User: The target is a helix-turn-helix protein from Xanthomonadaceae.

Target sequence: MEVSNTGARIRAARKELAMSQEHLSKRLGIHRATLGRWESDPSFVPSLDHLLALSHELDVGVAWLVGRNEQQATSAATRPNTRHELEERLMSVSKHVPVSVLVNVVTLLESATVYLDA

Starting nanobody, numbered sequentially along the chain: QVQLVESVGGLVQPGDSLRLSCAASGPNPDLSLTAWFRQVPGKEREFVSHIKLSGSTDYADSVEGRFTISRDSAKRTVYLQMNTLAPEDTAAYYCAARGALGVYGYEGLGKMSWGQGTLVTVSS

The two are predicted to dock like this:
Amino acid sequence: MEVSNTGARIRAARKELAMSQEHLSKRLGIHRATLGRWESDPSFVPSLDHLLALSHELDVGVAWLVGRNEQQATSAATRPNTRHELEERLMSVSKHVPVSVLVNVVTLLESATVYLDA
Amino acid sequence: QVQLVESVGGLVQPGDSLRLSCAASGPNPDLSLTAWFRQVPGKEREFVSHIKLSGSTDYADSVEGRFTISRDSAKRTVYLQMNTLAPEDTAAYYCAARGALGVYGYEGLGKMSWGQGTLVTVSS
């Protein structure tokens, strides 16, 4: 686990795609210098809006960007590794969330199906 | 292990078009990110294009407007349509992919799987 902060994780994901700071910052609608500071400041975490944009542009999880997958309370041995396992985990977790959160999750999934069918 | 197999490239003239394909096979072929890179001998591999899990696309400035990436999920295949080819586009083209489940919260930054590469030559 060499990558320990959000800035370093942004840089690693960007470099995996061989993408310049200039290119990524243009996609995000920010100045290249701002992205440079995000990547170099070990204590800085971008706003939620910027984390969502990074997640979308780099195809990485927000939880991974902020380090939450290292801080999960659940056992790593139970992490899903197949579509079926992920679907089972979704059903299990859904039993413990408020209905308002569940509505948002269902809405997101329905939106994704419309997008992929388009 | 996911395997990626690129189509045969070719030798073309300036202004020609060529379409590359990249087919994914093997266990658990659901991929979040599929991308094309290219490499001229003696230079570092460079980003060409990728298509995100959402279906949104991104292109290097040098190819935007000329190249189009697309995906056929039923065939587990990604395409790169290359139009208006120029000698500067001569390179070995590689497709690459990450597994979808590893990226979005459980495995951290997943390892890219790479195709074998295919040569595209645009005569000068």

Reply: All the structures and binding effects discussed here come from computation, and none is a measurement.

User: What happens with D58→N/V103→G in the nanobody?

Reply: D58, in CDR2, lies against the target's H23 and R27, hydrogen-bonding to the histidine and forming a salt bridge with the arginine, though the like-charged E57 is nearby. V103, in CDR3, has no lasting contact. The variant is a large predicted loss, with no reliable bound structure. Losing the charge or making CDR3 more flexible could be responsible. The starting design remains the reference.

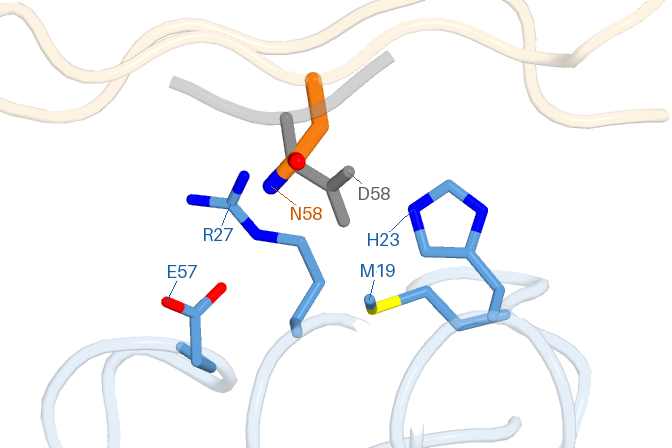
D58→N beside the target's H23, R27 and E57, with the old side chain gray, the new one orange and target residues blue. Dashes in these pictures mark polar contacts in a single prediction; the text counts only contacts that most of the models share.

User: What about Y59→F/L109→Y?

Reply: Y59, in CDR2, only grazes the target's H23, while L109, in CDR3, rests on its A12, A13, E16 and W64. The pair is predicted to diminish binding, and its placement on the target is uncertain. Tyrosine may be too bulky for the leucine's spot, although this variant cannot separate the two changes.

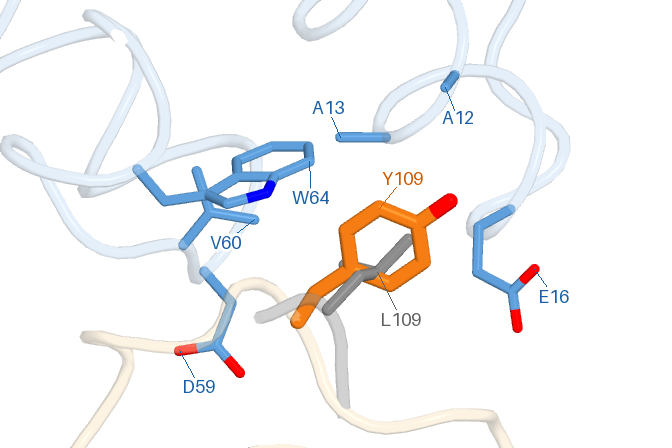
L109→Y with the target's A12, A13, E16 and W64.

User: And G110→D on its own?

Reply: This CDR3 glycine just brushes the target's E16. The change gives a predicted gain and becomes the reference. Aspartate also only brushes E16, so the contacts do not explain the result.

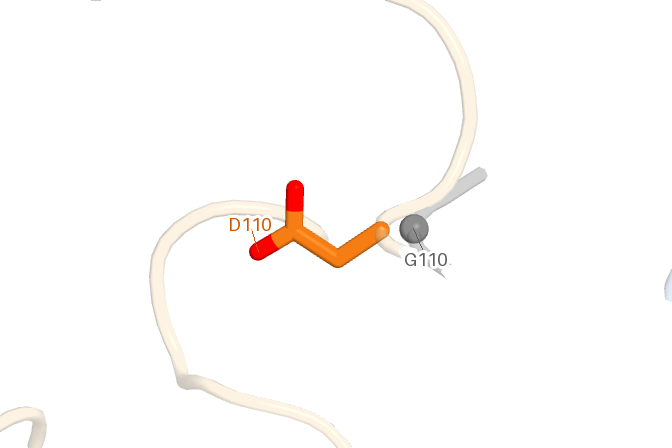
G110→D, with the old binder laid onto the new pose and no target residue near enough to draw.

User: How does G105→Y fare?

Reply: G105, also in CDR3, is in light contact with the target's W64 and A73. Tyrosine is predicted to diminish binding sharply, and no dependable complex emerges. A rigid aromatic ring may be hard to accommodate at this point in the loop.

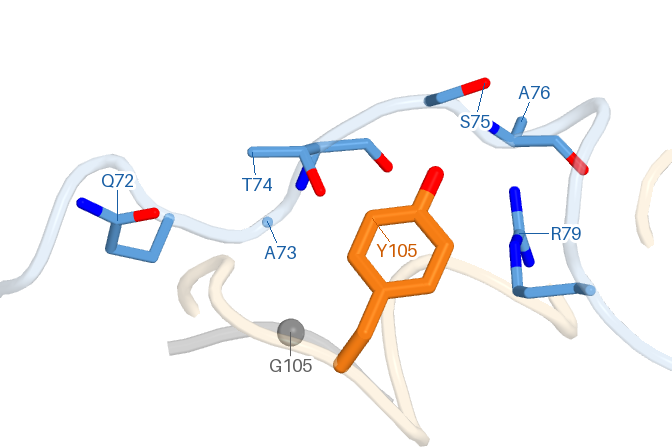
G105→Y, with the variant laid onto the earlier pose near the target's Q72 to A76 and R79.

User: What does H50→Y/S54→D do in CDR2?

Reply: In the reference, H50 skims the target's L17, M19 and E57, and S54 hydrogen-bonds to its H56. Together the changes are predicted to boost binding, so both are carried forward.

Y50 lies against M19 and E57 and hydrogen-bonds to the side chain and backbone of E57, while D54 keeps the bond to H56. The binder's K52 gives up its salt bridge with E57, escapes the like charge of R27 and bonds to the H56 backbone. Binder residues S32 and S56 gain hydrogen bonds to the target's D59 and H56, respectively. Tyrosine's longer reach plausibly helps, but neither change is tested alone.

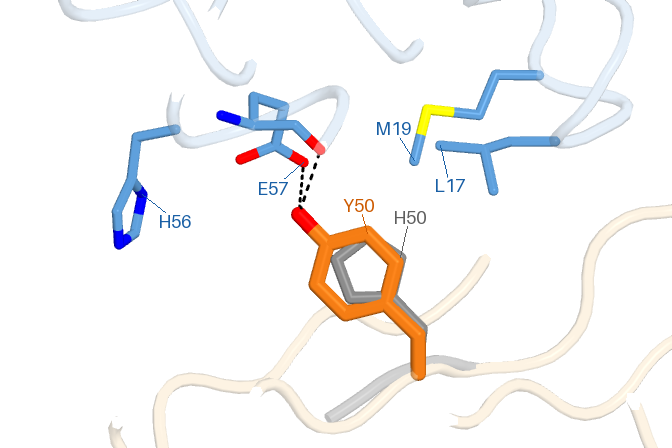
H50→Y among the target's L17, M19, H56 and E57, with the old binder laid onto the new pose.

User: Suppose the change is G105→K?

Reply: The glycine now grazes the target's W64 and R79. With lysine, predicted binding is about the same, and the reference stays. The new side chain makes no consistent contact, so it may simply bend toward solvent in a way that tyrosine cannot.

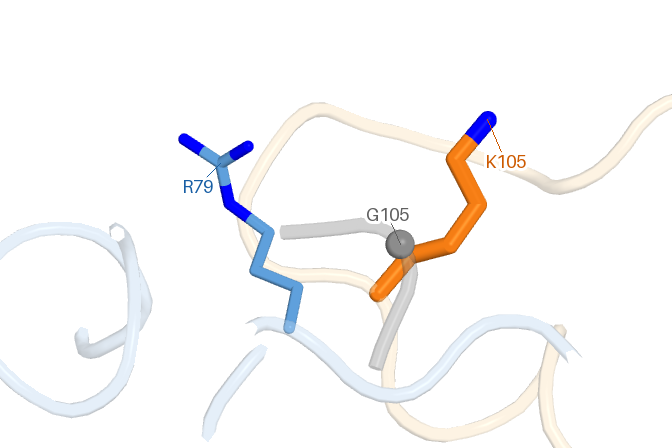
G105→K near the target's R79.

User: What comes of L53→R/R98→A?

Reply: L53, in CDR2, has no regular partner in the reference. R98, in CDR3, hydrogen-bonds to the backbone of the target's L58 and D59 and forms a salt bridge with D59. A large predicted loss follows, without a trustworthy bound structure. Alanine can replace none of those side-chain bonds, which makes it the likelier cause, though the new arginine at 53 may also interfere.

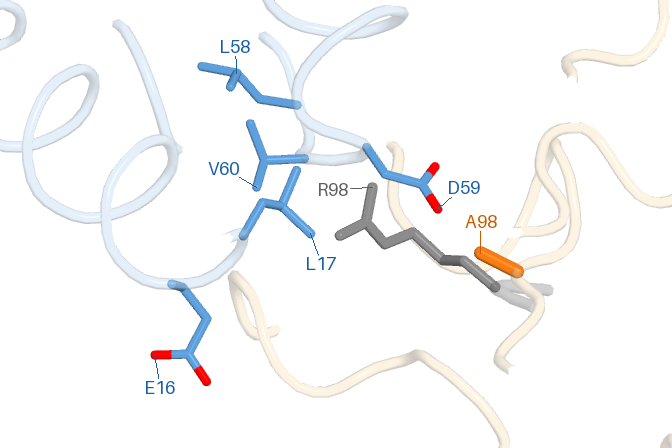
R98→A with the target's E16, L17, L58, D59 and V60.

User: How about L109→P/D110→G, which restores the original glycine?

Reply: L109 sits against the target's A12 and W64, and D110 has no persistent contact. This variant is a predicted gain and takes over as the reference. P109 nestles against V60 and W64, while G110 stays clear of the target. Proline's compact ring may suit that nonpolar patch and stiffen the loop. Aspartate was favored at 110 earlier, which points toward the proline, but the two positions could act together.

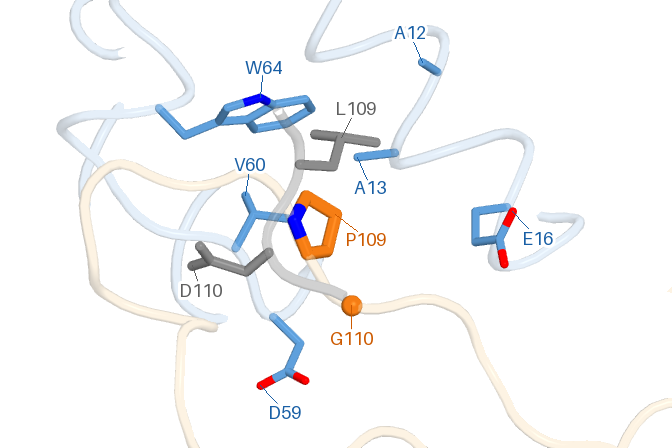
L109→P/D110→G near the target's A12, E16, V60 and W64.

User: What is the effect of G105→F/M112→D?

Reply: G105 lightly touches the target's G61, A63, W64 and R79, and M112, in CDR3, leans on its E16. The combination is predicted to diminish binding greatly.

F105 does settle against the target's V62 and A63, with backbone hydrogen bonds to them. The binder's E107 adds a backbone bond to G61, and P109 reaches A13 and E16. However, D112 puts a negative charge beside E16. That repulsion, or a loop distorted by another aromatic ring at 105, may outweigh the added contacts.

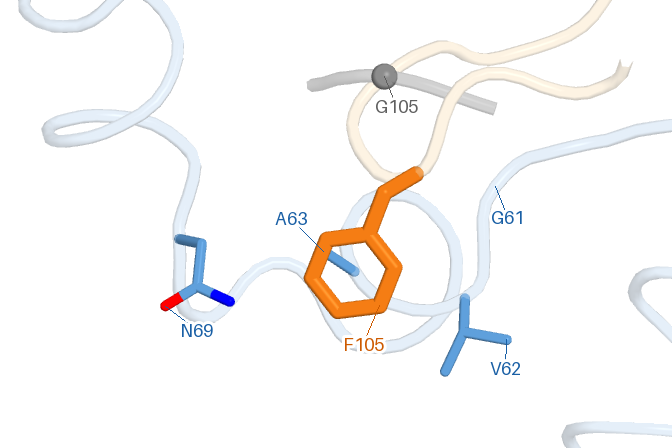
G105→F beside the target's G61, V62, A63 and N69, with the old binder laid onto the new pose.

User: And D58→Y/Y104→F?

Reply: D58 still holds the target's H23 and R27, whereas Y104, in CDR3, has no stable contact. The result is a large predicted loss, and the binder cannot be placed with confidence. Tyrosine at 58 removes the salt bridge and may crowd that stretch of helix. It seems a likelier cause than the missing hydroxyl at 104, though it is not isolated.

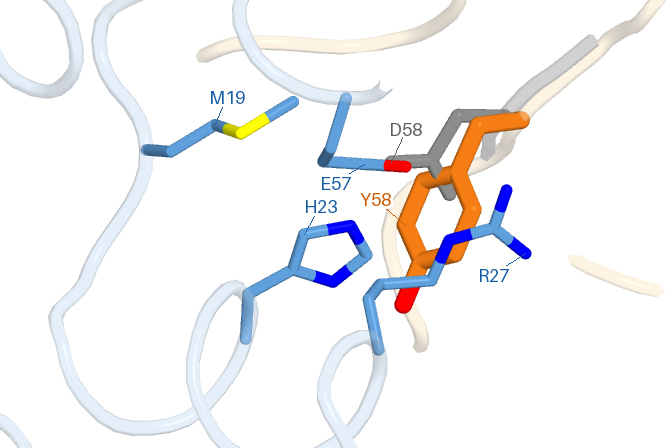
D58→Y, with the variant laid onto the earlier pose by the target's M19, H23, R27 and E57.

User: Where does Y106→F/M112→L lead?

Reply: Y106, in CDR3, rests on the target's A63 and R68, and its backbone hydrogen-bonds to N69. M112 lies against the target's E16. Predicted binding is essentially unchanged, so neither change is kept. F106 retains only A63, L112 still covers E16, and the binder's L101 picks up the target's N81. Leucine appears to be an adequate uncharged substitute for methionine.

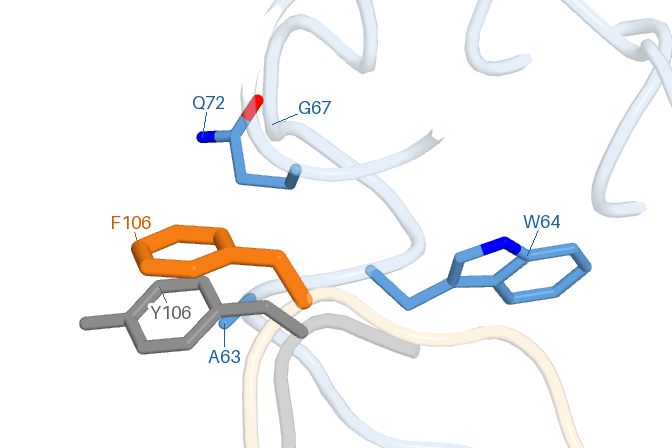
Y106→F near the target's A63, W64, G67 and Q72, with the old binder laid onto the new pose.

User: What if the pairing is N28→T/Y106→F?

Reply: N28, in CDR1, has no sustained contact in the reference, and Y106 meets the target's A63, R68 and N69. There is no clear predicted gain or loss. T28 is also disengaged, F106 again keeps just A63, and the backbone of the binder's P109 bonds to the target's R79. The contacts with R68 and N69 look dispensable.

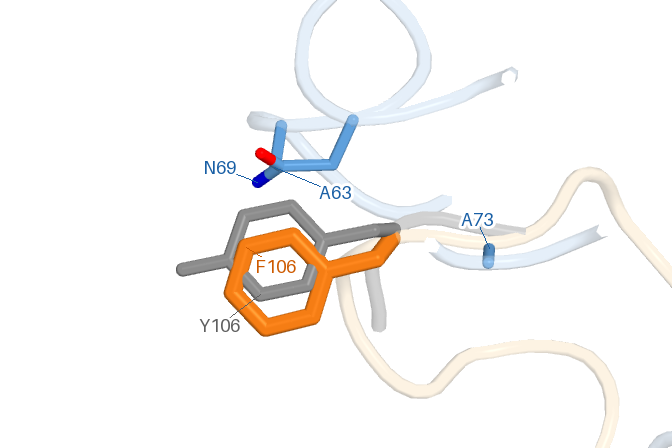
Y106→F by the target's A63, N69 and A73, with the old binder laid onto the new pose.

User: How does D58→N/Y106→S compare?

Reply: D58 has its hydrogen bond to the target's H23 and salt bridge to R27, with E57 close by. Y106 lies along the target's A63 and R68 and bonds to N69. Predicted binding holds level, and the reference is retained.

N58 hydrogen-bonds to H23 and E57 and still touches R27, while S106 merely skims W64 and E70. The binder's Y59 gains a backbone bond to H23, as F47, Y50 and K52 shed some packing. Replacing repulsion from E57 with a hydrogen bond may offset the lost salt bridge. This casts suspicion on V103→G in the first variant, although the reference was different then.

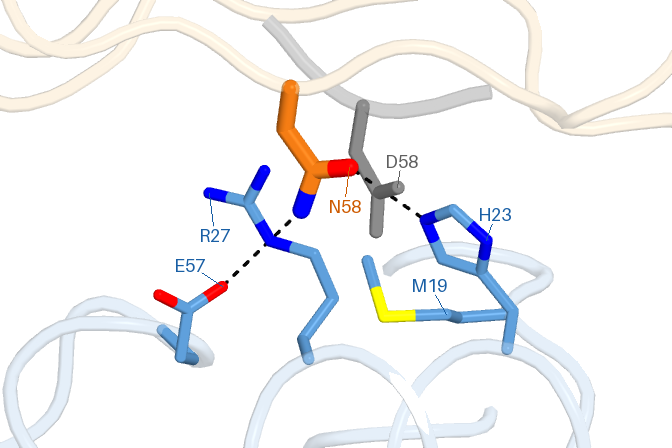
D58→N with the target's M19, H23, R27 and E57.

User: What about Y59→W/Y104→H?

Reply: Y59 hardly reaches the target's H23, and Y104 has no steady partner. The predictions show little difference from the reference, which stays. W59 only grazes H23 and R27, H104 remains free, and the binder's K52 loses its salt bridge to the target's D59. Both changed positions seem peripheral.

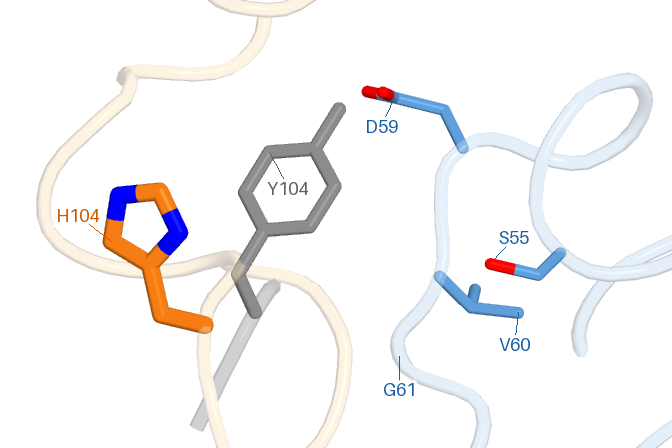
Y104→H near the target's S55, D59, V60 and G61.

User: And Y106→D/E107→W?

Reply: Y106 contacts the target's A63, R68 and N69, and its neighbor E107 lies against the target's R79 in a salt bridge. The variant is neutral for predicted binding and is not adopted. D106 just brushes A63 and W64, W107 spreads over R79, P80 and R89, and the binder's L101 meets N81. The broad tryptophan ring may compensate for the lost charge pair.

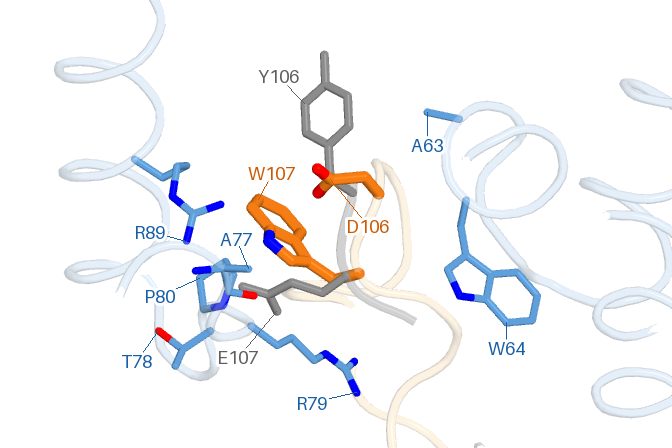
Y106→D/E107→W with the target's A63, W64, R79, P80 and R89, the old binder laid onto the new pose.

User: What happens with Y50→H/D58→N?

Reply: Y50 rests on the target's M19 and E57 and hydrogen-bonds to the latter, while D58 engages H23 and R27. This pair is predicted to diminish binding substantially.

H50 touches L17 and M19 but has no bonds to E57. N58 bonds to H23 and E57 and lies against H23 and R27. The binder's K52 shifts onto E57, losing its bond to the H56 backbone and its hold on D59. Since D58→N is tolerated alongside Y106→S, losing Y50 is the likelier cause, though the changes may compound each other.

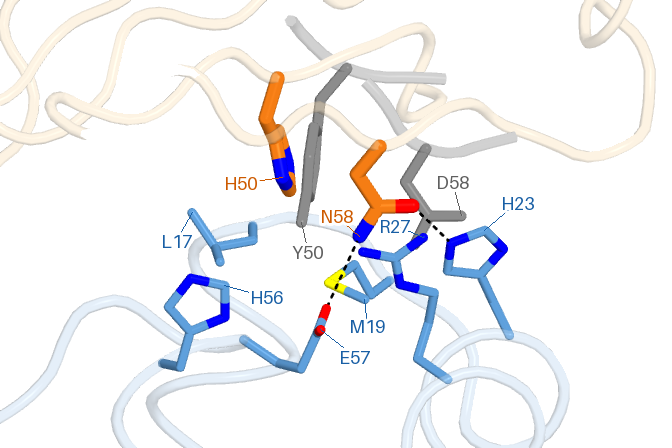
Y50→H/D58→N among the target's L17, M19, H23, R27, H56 and E57.

User: How does L33→I do?

Reply: L33, in CDR1, sits against the target's L17 and D59. Isoleucine leaves predicted binding about where it is, so leucine stays. I33 keeps D59 but not L17, suggesting that this site tolerates a small difference in shape.

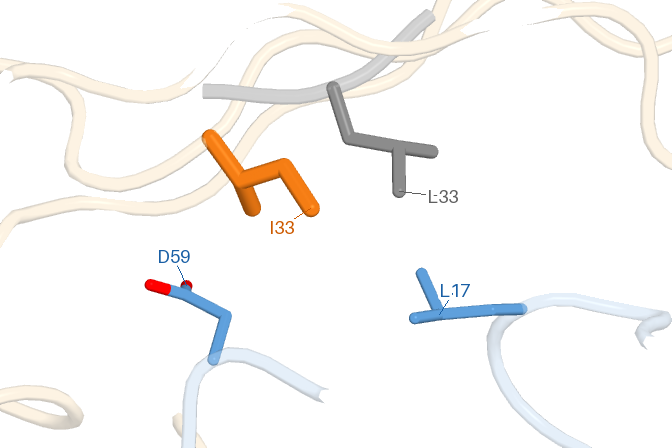
L33→I beside the target's L17 and D59.

User: Which design is best overall, and what does this target want?

Reply: The best carries H50→Y/S54→D/L109→P, with position 110 back at glycine. It shows a large predicted gain over the start, and its interface is modelled with confidence.

Final sequence: QVQLVESVGGLVQPGDSLRLSCAASGPNPDLSLTAWFRQVPGKEREFVSYIKLDGSTDYADSVEGRFTISRDSAKRTVYLQMNTLAPEDTAAYYCAARGALGVYGYEGPGKMSWGQGTLVTVSS

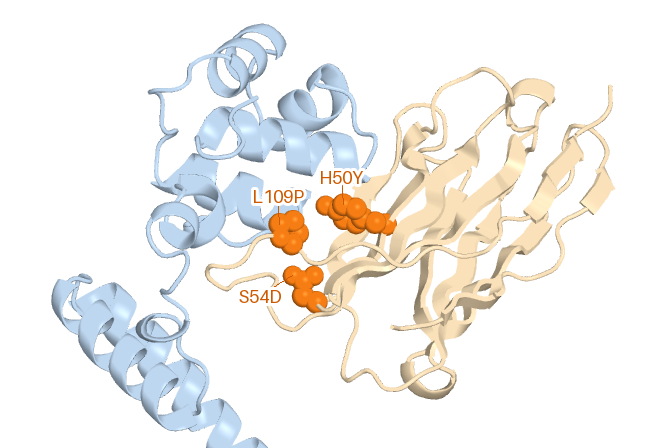
The final complex, with the target pale blue, the binder pale orange and side chains that differ from the start as orange spheres.

The predictions favor a polar network around the target's H56 to D59. The binder's Y50 reaches E57 while covering M19, R98 grips the L58 and D59 backbone and pairs with D59, and S32, K52, D54 and S56 add hydrogen bonds. At 58, they favor a small polar side chain facing the target's H23 and R27, with aspartate retained and asparagine sometimes tolerated. Compact proline at 109 suits the target's V60 and W64, and an uncharged, nonpolar residue at 112 suits E16. The framework's F37 and F47 cover the target's L17 to M19, and its D61 pairs with K26, but these positions are untested.

Binder positions 28, 104, 106 and 107 appear permissive. The predictions disfavor an aromatic ring at 105 and, with less certainty because the changes come in pairs, histidine at 50, tyrosine at 58 or 109, alanine at 98, glycine at 103 and an acid at 112.